# Exploring a minibinder's interface with a DUF937 protein

The binder covered a mostly helical surface on a DUF937 domain-containing protein from Thermaceae: a greasy patch near the N-terminus, a stretch of alanines and glycines, and a rim bearing charged side chains. The binder itself was a 70-residue miniprotein that laid two helices against this surface. Every structure and outcome here was computed, with no confirmation by experiment.

Target sequence: MGMLDDLLKGAAGAGLVAVATKLINDNGGLGGLMDKFQKGGLGAVFGSWVSTGQNQPVSPDQVQQIVGSDQIAQIAAKLGLPADQVVAHLSQLLPQVVDKLTPNGQVSQASQEVDPNVIHQMLSQS

Starting binder sequence: NYSHLSEEEKERMRREIEEMALAIYLMLSEIFERAAREDPDDAEFYADAFAIMVEGLIKARDELLRELEQ

Folding the sequences together gives this model.
Amino acid sequence: MGMLDDLLKGAAGAGLVAVATKLINDNGGLGGLMDKFQKGGLGAVFGSWVSTGQNQPVSPDQVQQIVGSDQIAQIAAKLGLPADQVVAHLSQLLPQVVDKLTPNGQVSQASQEVDPNVIHQMLSQS
Amino acid sequence: NYSHLSEEEKERMRREIEEMALAIYLMLSEIFERAAREDPDDAEFYADAFAIMVEGLIKARDELLRELEQ
Repeated sequence: MGMLDDLLKGAAGAGLVAVATKLINDNGGLGGLMDKFQKGGLGAVFGSWVSTGQNQPVSPDQVQQIVGSDQIAQIAAKLGLPADQVVAHLSQLLPQVVDKLTPNGQVSQASQEVDPNVIHQMLSQS
Repeated sequence: NYSHLSEEEKERMRREIEEMALAIYLMLSEIFERAAREDPDDAEFYADAFAIMVEGLIKARDELLRELEQ
């Protein structure tokens, strides 16, 4: 029975959207992130998130390898979130965020910085 | 779930929920103010992240309060 735990989880769950958004922006937006996935051998996985078909999964280890565990830990610490929980949930959240950011199935090379409020609203509607 | 509690017990729990939510809000406020000060180039991100996390906190508080009123 943890009312405090329920409150903390409510805040932390919302914070995962902000982490995903910052990771995208810090890696050069969707285009930059796509390039990193391509170079890491996961271009087809990332491409599935952009296409209108089913999203292929990514593991926490793969996310850490592509983005870097230090970057994830730094962002999580700044937001007061546990880093190991963040990477686990980020692997499940990232395909959804990319999918929502690419409704036409394309990665815009001219897209501006991703707004975490926009992503939060899109995911709250699902 | 809480229907077996007296009105006095429910009021105590309601006050506890509000006090815990306030404590978490103040903790988040300090964390994000420090982050923005240490990392001013990202201040807008920290402001957005704070607002998003507070929204999540408020939703969790409201759900607990709703369950208590059942």

At the start, binder Met13, Ile17, Met20, Ile24, Leu57, Ala60 and Leu64 gathered around the target's Met3, Leu4, Leu7 and Leu8. Binder Glu38 and Asp42 formed salt bridges with target Lys78 and Lys22, respectively, while the binder's second helix ran past target Asp115, Pro116, Asn117 and His120. A script chose the replacements, all in the binder, and each variant was compared with the current lead, the best design up to that point.

## 1. Positions 49 and 59

Changing alanine 49 to glycine and lysine 59 to phenylalanine greatly decreased predicted affinity. Ala49 had brushed target Ala18 and Leu79, whereas glycine made no lasting contact, and position 59 only grazed target Ser124 either way. Binder Asp42 switched from target Lys22 to Lys78, and binder Glu38 lost its salt bridge. Flexible glycine may have loosened the second helix. The starting design remained the current lead.

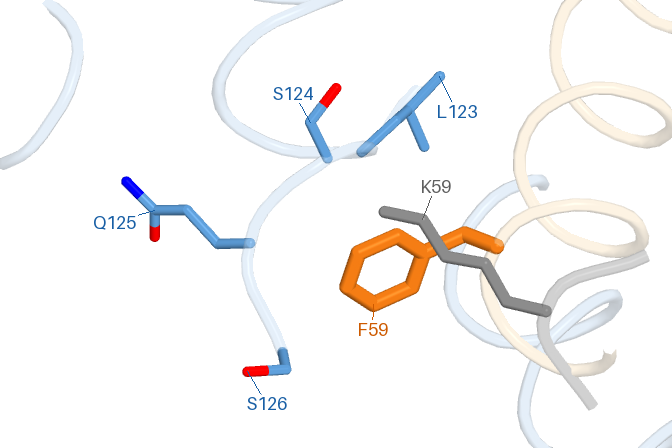
Lysine 59 to phenylalanine near target Leu123, Ser124 and Gln125, with the old side chain gray, the new one orange and target residues blue. Throughout, dashed lines are the polar contacts of just the one model drawn; a bond that most other predictions lack is treated as absent in the text.

## 2. Positions 48 and 51

With aspartate 48 changed to lysine and alanine 51 to serine, the target was predicted to be bound better than by the current lead. Asp48 had rested on target Pro116 with its negative charge close to that of Asp115. Lys48 formed a salt bridge with that aspartate and lay against target Pro116 and Asn117. Position 51 stayed off the interface, so turning repulsion into attraction is the likelier explanation. Both replacements were carried forward.

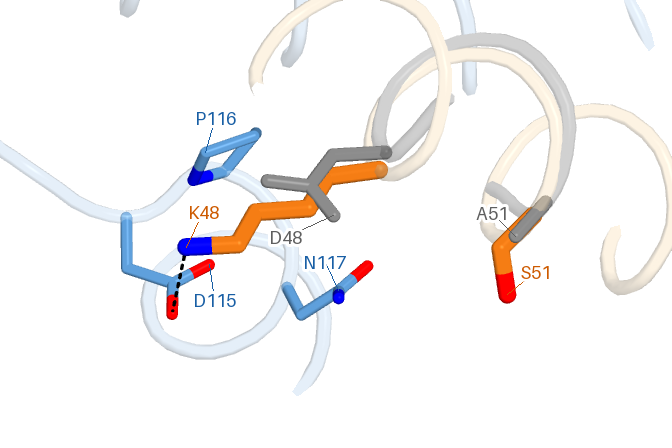
Aspartate 48 to lysine and alanine 51 to serine, with target Asp115, Pro116 and Asn117.

## 3. Positions 42 and 45

The expected effect of changing aspartate 42 to lysine and phenylalanine 45 to tryptophan was much weaker binding. In the binder's loop, Lys42 gave up the salt bridge to target Lys22. Trp45 kept target Ala18 and Lys22 but lost Thr21 and Pro116, and the binder shifted. Putting a positive charge where an acid had paired with a lysine plausibly hurt, though the replacements were not separated here. Neither was kept.

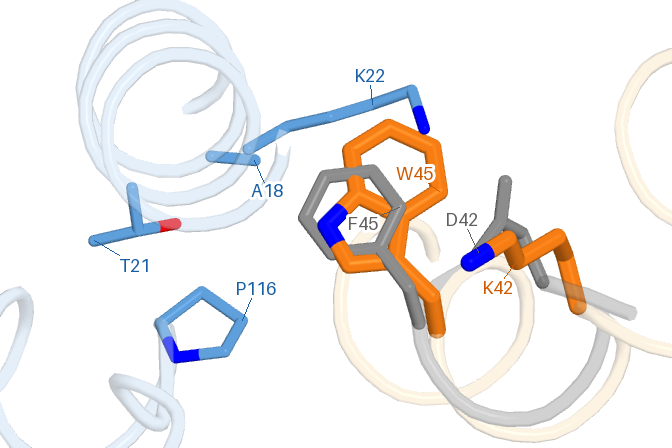
Phenylalanine 45 to tryptophan and aspartate 42 to lysine, with target Ala18, Thr21, Lys22 and Pro116.

## 4. Positions 35 and 38

Changing alanine 35 to tyrosine and glutamate 38 to tyrosine sharply lowered modelled affinity. On the first helix, Tyr35 reached further than alanine, leaning on target Ala77 and Lys78 and hydrogen bonding to the Ala77 backbone. Tyr38 lost glutamate's salt bridge to target Lys78 and found no other partner. Binder Asp39 paired with that lysine instead, but the new contacts apparently did not compensate. The current lead stood.

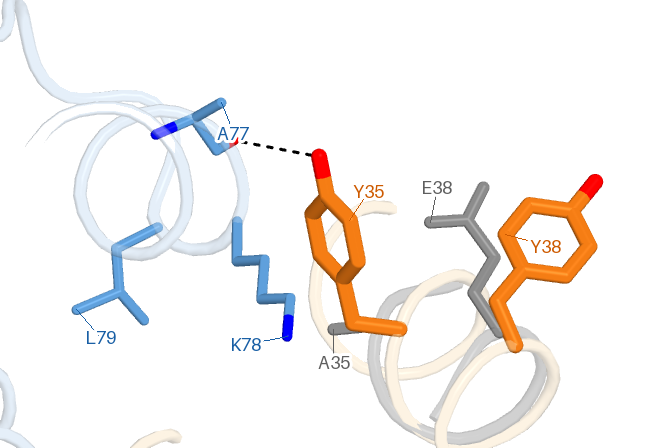
Alanine 35 to tyrosine and glutamate 38 to tyrosine, with target Ala77, Lys78 and Leu79.

## 5. Positions 52 and 61

After isoleucine 52 was changed to leucine and arginine 61 to leucine, the variant was predicted to bind worse than the current lead. Ile52, on the second helix, had nestled against target Val17, Ala18, Asn117 and His120, while Leu52 met only Pro116 and His120. Position 61 skimmed target Leu7 in both designs. Leucine branches further from the backbone than isoleucine, a shape that may suit site 52 less well. The variant was dropped.

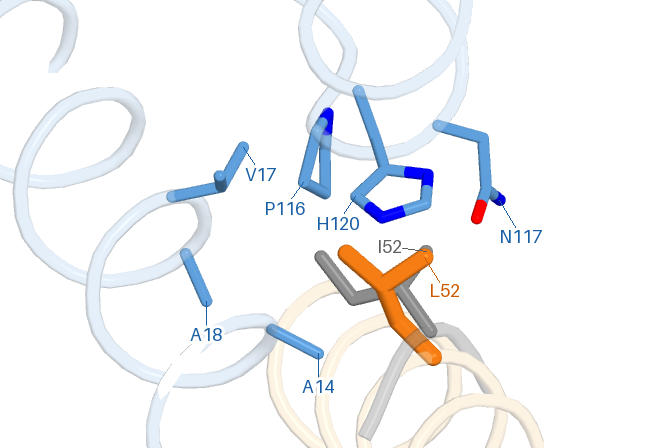
Isoleucine 52 to leucine, with target Val17, Ala18, Pro116, Asn117 and His120.

## 6. Positions 35 and 64

The computed effect of changing alanine 35 to glutamate and leucine 64 to valine was weaker binding. Leu64 had spanned target Met3, Asp6 and Leu7, but the shorter valine reached only Met3. Glu35 lay against target Lys78 without forming a salt bridge, and binder Glu38 lost its own bridge to that lysine. Either the thinner hydrophobic cover or the lost charge pair could account for the result. Neither replacement was retained.

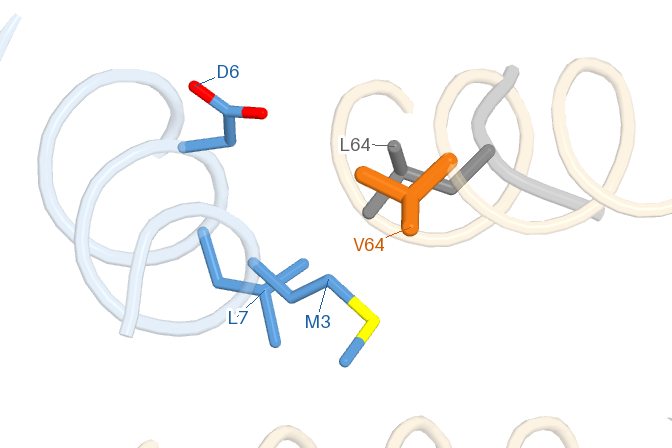
Leucine 64 to valine, with target Met3, Asp6 and Leu7.

## 7. Positions 32 and 52

Changing phenylalanine 32 to leucine and isoleucine 52 to valine increased predicted affinity. Phe32 had pressed on target Leu79, which Leu32 merely brushed. Val52 held on to target Asn117 and His120 but let go of Val17 and Ala18, while binder Ala35 settled against target Lys78. Contacts were mostly lost, so they do not readily explain the gain. The variant became the current lead, adding Leu32 and Val52 to Lys48 and Ser51.

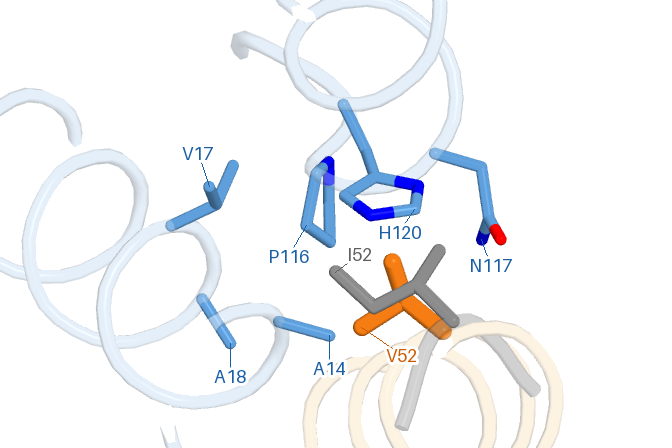
Isoleucine 52 to valine, with target Val17, Ala18, Asn117 and His120.

## 8. Positions 19 and 25

With glutamate 19 changed to arginine and tyrosine 25 to arginine, the target was predicted to be bound about as well as before. Neither of these first-helix positions engaged the target consistently, with the old side chains or the new. Away from the interface, even a reversal of charge seemed to matter little. The current lead was unchanged.

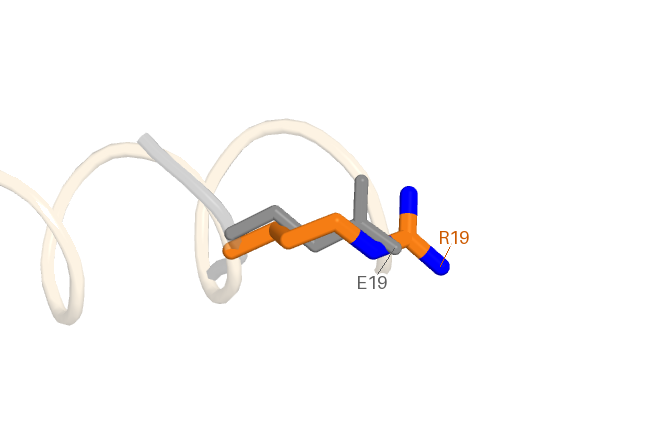
Glutamate 19 to arginine, with no target residue close enough to be drawn.

## 9. Positions 17 and 32

Binding was expected to weaken on changing isoleucine 17 to threonine and leucine 32 to tyrosine. Ile17 had sat against target Met3, whereas the smaller, more polar threonine only grazed Met3 and Leu7. Tyr32 lost even leucine's light touch on target Lys78 and Leu79. Each replacement introduced a hydroxyl group where a purely hydrophobic side chain had been, and either may have contributed. Both were discarded.

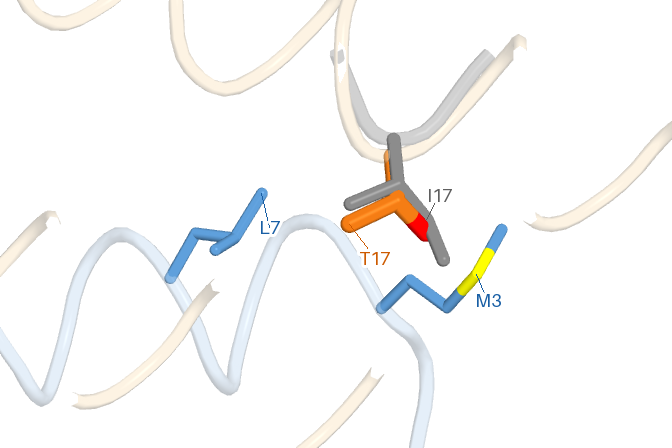
Isoleucine 17 to threonine, with target Met3 and Leu7.

## 10. Positions 13 and 57

Changing methionine 13 to leucine and leucine 57 to alanine left modelled affinity about the same. Leu13 took over methionine's contact with target Met3, one greasy side chain standing in for another. Ala57 gave up leucine's firm contact with target Leu7, only skimming it along with Gly10 and Ala11. The contacts do not show why that loss cost so little. The current lead stayed in place.

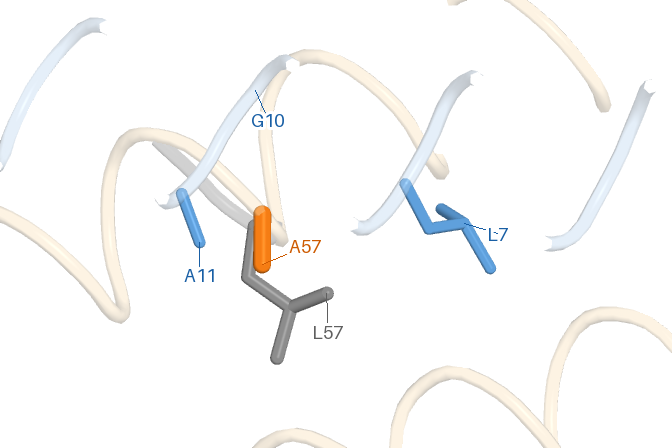
Leucine 57 to alanine, with target Leu7, Gly10 and Ala11.

## 11. Positions 21 and 56

After alanine 21 was changed to arginine and glycine 56 to proline, predicted binding was far worse than the current lead's. Ala21 had lain near target Leu7, and Gly56 had faced target Gly10, Ala11 and Ala14. The variant could not be placed reliably, so its contacts are unknown. Proline may have distorted the second helix, or arginine may have brought charge too near the greasy patch. Neither was kept.

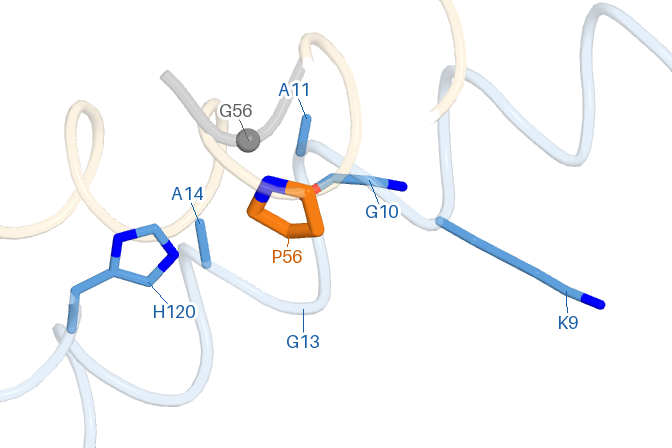
Glycine 56 to proline, with the variant laid onto the earlier design's pose beside target Gly10, Ala11 and Ala14.

## 12. Positions 42 and 53

The predicted effect of changing aspartate 42 to tryptophan and methionine 53 to tyrosine was much weaker binding. Asp42 had paired with target Lys22, and Met53 had rested on target Gly15. No trustworthy arrangement emerged for the variant. Tryptophan cannot make that salt bridge, and a rigid tyrosine ring might fit against the target's helix less easily than flexible methionine. The variant was set aside.

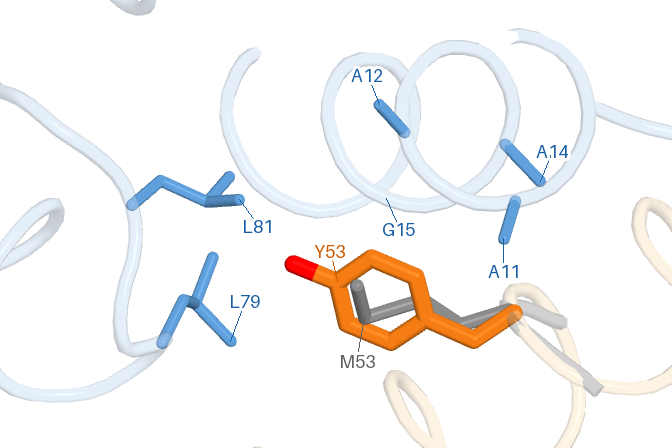
Methionine 53 to tyrosine, with target Ala11, Ala14, Gly15, Leu79 and Leu81.

## 13. Positions 21 and 55

Changing alanine 21 to methionine and glutamate 55 to lysine did not appreciably alter computed affinity. Despite its length, Met21 touched target Leu7 as lightly as alanine had. Glu55 had hovered by target Asn117 and His120, and Lys55 gained a hydrogen bond to Asn117. Such a bond may add little when water can serve the same partners. The current lead was retained.

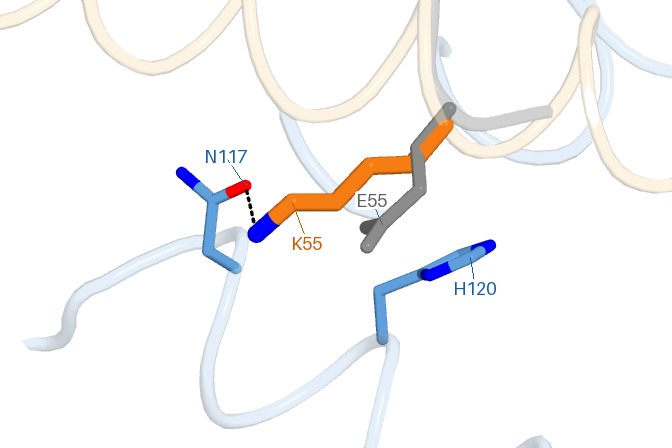
Glutamate 55 to lysine, with target Asn117 and His120.

## 14. Positions 45 and 67

With phenylalanine 45 changed to tryptophan and glutamate 67 to aspartate, the variant was expected to bind about as well as the current lead. Trp45 preserved the contacts with target Ala18 and Lys22 and extended to Leu79 and Pro116, while position 67 stayed clear of the target. The larger ring appeared tolerable, which points toward Lys42 as the problem in variant 3, although the surrounding design differed. Neither replacement was adopted.

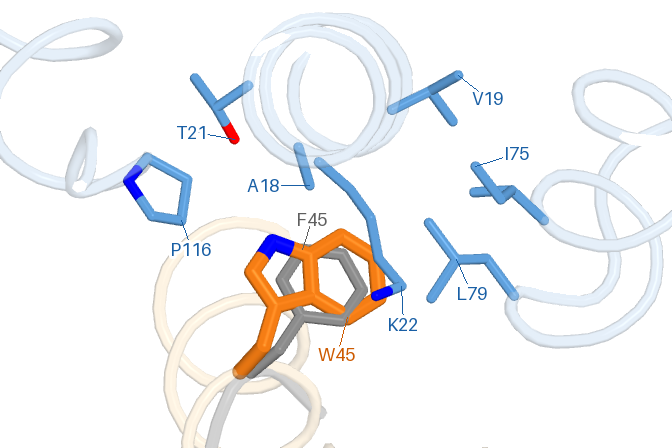
Phenylalanine 45 to tryptophan, with target Ala18, Lys22, Leu79 and Pro116.

## 15. Positions 56 and 61

The modelled effect of changing glycine 56 to tyrosine and arginine 61 to phenylalanine was far weaker binding. Gly56 had lightly touched target Gly10, Ala11 and Ala14, and Arg61 had grazed target Leu7. As in variant 11, which also replaced Gly56, the binder's placement became uncertain. The helices may pass too closely there to admit a ring, though Phe61 could share the blame. The current lead stood.

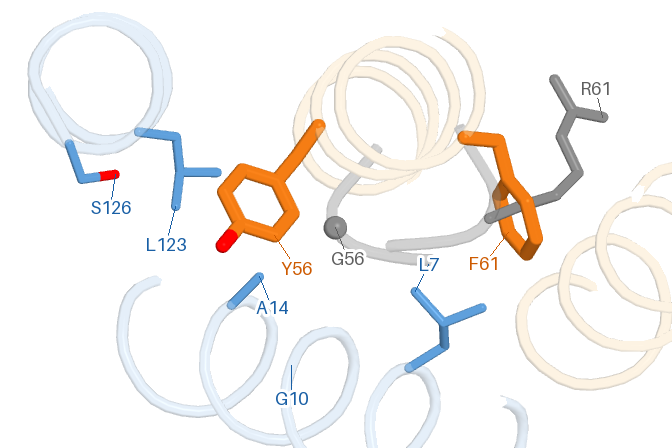
Glycine 56 to tyrosine and arginine 61 to phenylalanine, with target Leu7, Gly10, Ala14 and Leu123.

## 16. Positions 48 and 52

Changing lysine 48 to glutamate and valine 52 to leucine greatly reduced predicted affinity. Glu48 still lay on target Pro116 but lost the salt bridge to Asp115. Leu52 added target Ala14, Ala18 and Pro116 to valine's contacts, without rescuing the variant. The lost charge pair is a likely cause, consistent with variant 2, although Leu52 had also accompanied a decline in variant 5. Both replacements were rejected.

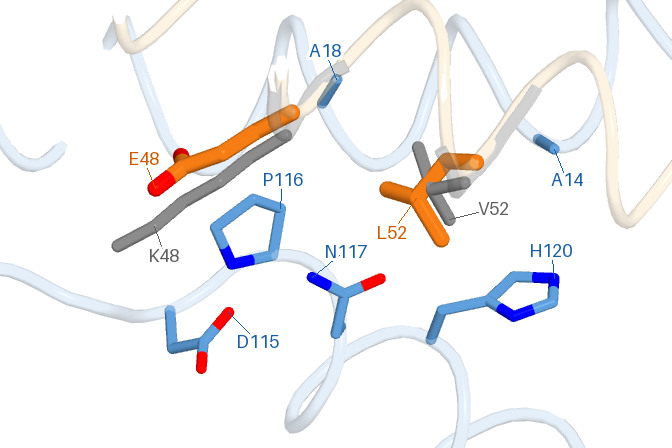
Valine 52 to leucine and lysine 48 to glutamate, with target Ala14, Ala18, Asp115, Pro116 and His120.

## 17. Positions 46 and 48

After tyrosine 46 was changed to isoleucine and lysine 48 to histidine, the target was predicted to be bound far less well. Tyr46 had covered target Lys78 and Leu79, and isoleucine held neither. His48 kept target Pro116 and hydrogen bonded to Asn117, but this mostly neutral side chain made no salt bridge with Asp115. Binder Glu38 also lost its bridge to target Lys78. Losses at both sites probably contributed, and the variant was dropped.

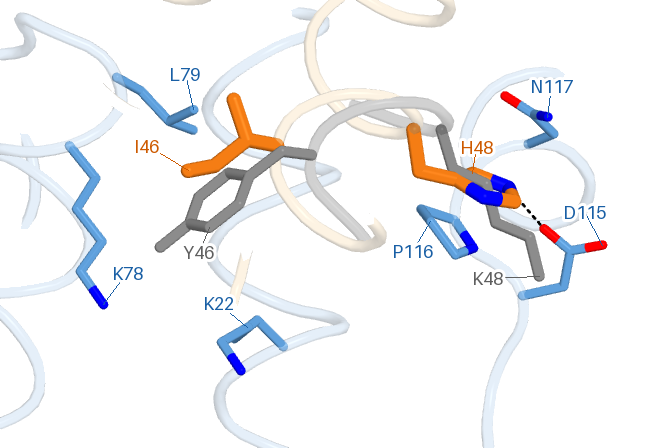
Lysine 48 to histidine and tyrosine 46 to isoleucine, with target Lys78, Leu79, Asp115, Pro116 and Asn117.

## 18. Positions 24 and 31

The expected effect of changing isoleucine 24 to histidine and isoleucine 31 to lysine was much weaker binding. On the first helix, Ile24 had tucked among target Leu4, Leu7 and Leu8, and Ile31 had rested on target Leu79 and Gly80. The variant yielded no dependable model of the complex. Polar or charged groups presumably sat poorly against those leucines. Neither replacement was carried forward.

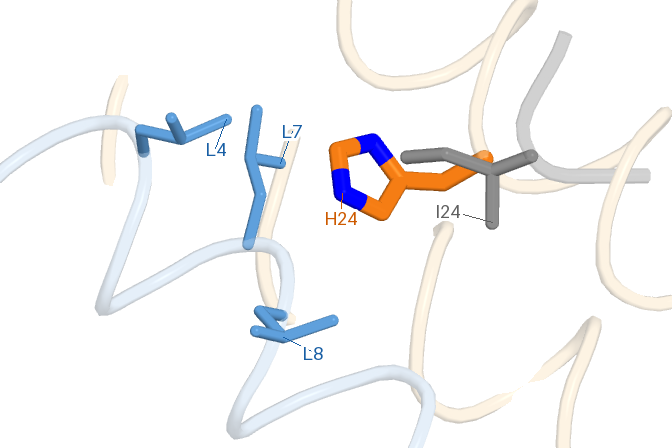
Isoleucine 24 to histidine, with target Leu4, Leu7 and Leu8.

## What this target wants from a binder

The best design was variant 7, predicted to bind far better than the start. It carried phenylalanine 32 to leucine, aspartate 48 to lysine, alanine 51 to serine and isoleucine 52 to valine.

Final binder sequence: NYSHLSEEEKERMRREIEEMALAIYLMLSEILERAAREDPDDAEFYAKAFSVMVEGLIKARDELLRELEQ

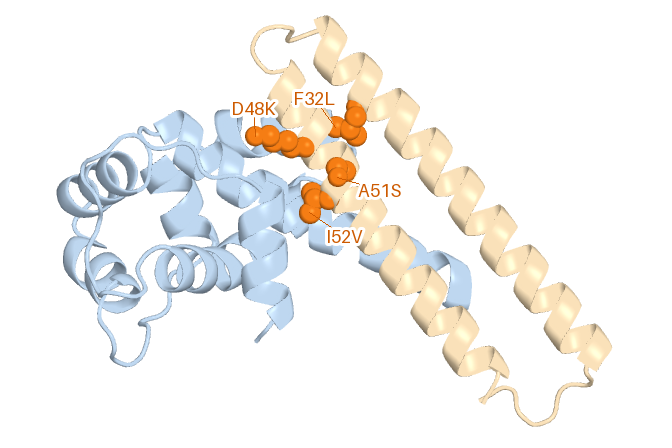
The whole final complex, with the target pale blue, the binder pale orange and the side chains that differ from the start as orange spheres.

Because replacements came in pairs, lessons about single positions remain inferences. The predictions favor complementary charges around the rim: binder Lys48 for target Asp115, and acids at binder positions 38 and 42 for target Lys78 and Lys22. They favor hydrophobic side chains at binder positions 17, 24 and 64 over the N-terminal patch, and at 31 against target Leu79. Aromatic rings appear to suit binder position 45, against target Ala18 and Lys22, and position 46, against target Lys78 and Leu79.

Along the middle of the binder's second helix, the predictions favor compact residues: Ala49, Val52 and Gly56. They argue against leucine at 52, proline or a bulky ring at 56, polar groups facing the target's greasy patch, and giving up the rim's salt bridges for extra contact nearby.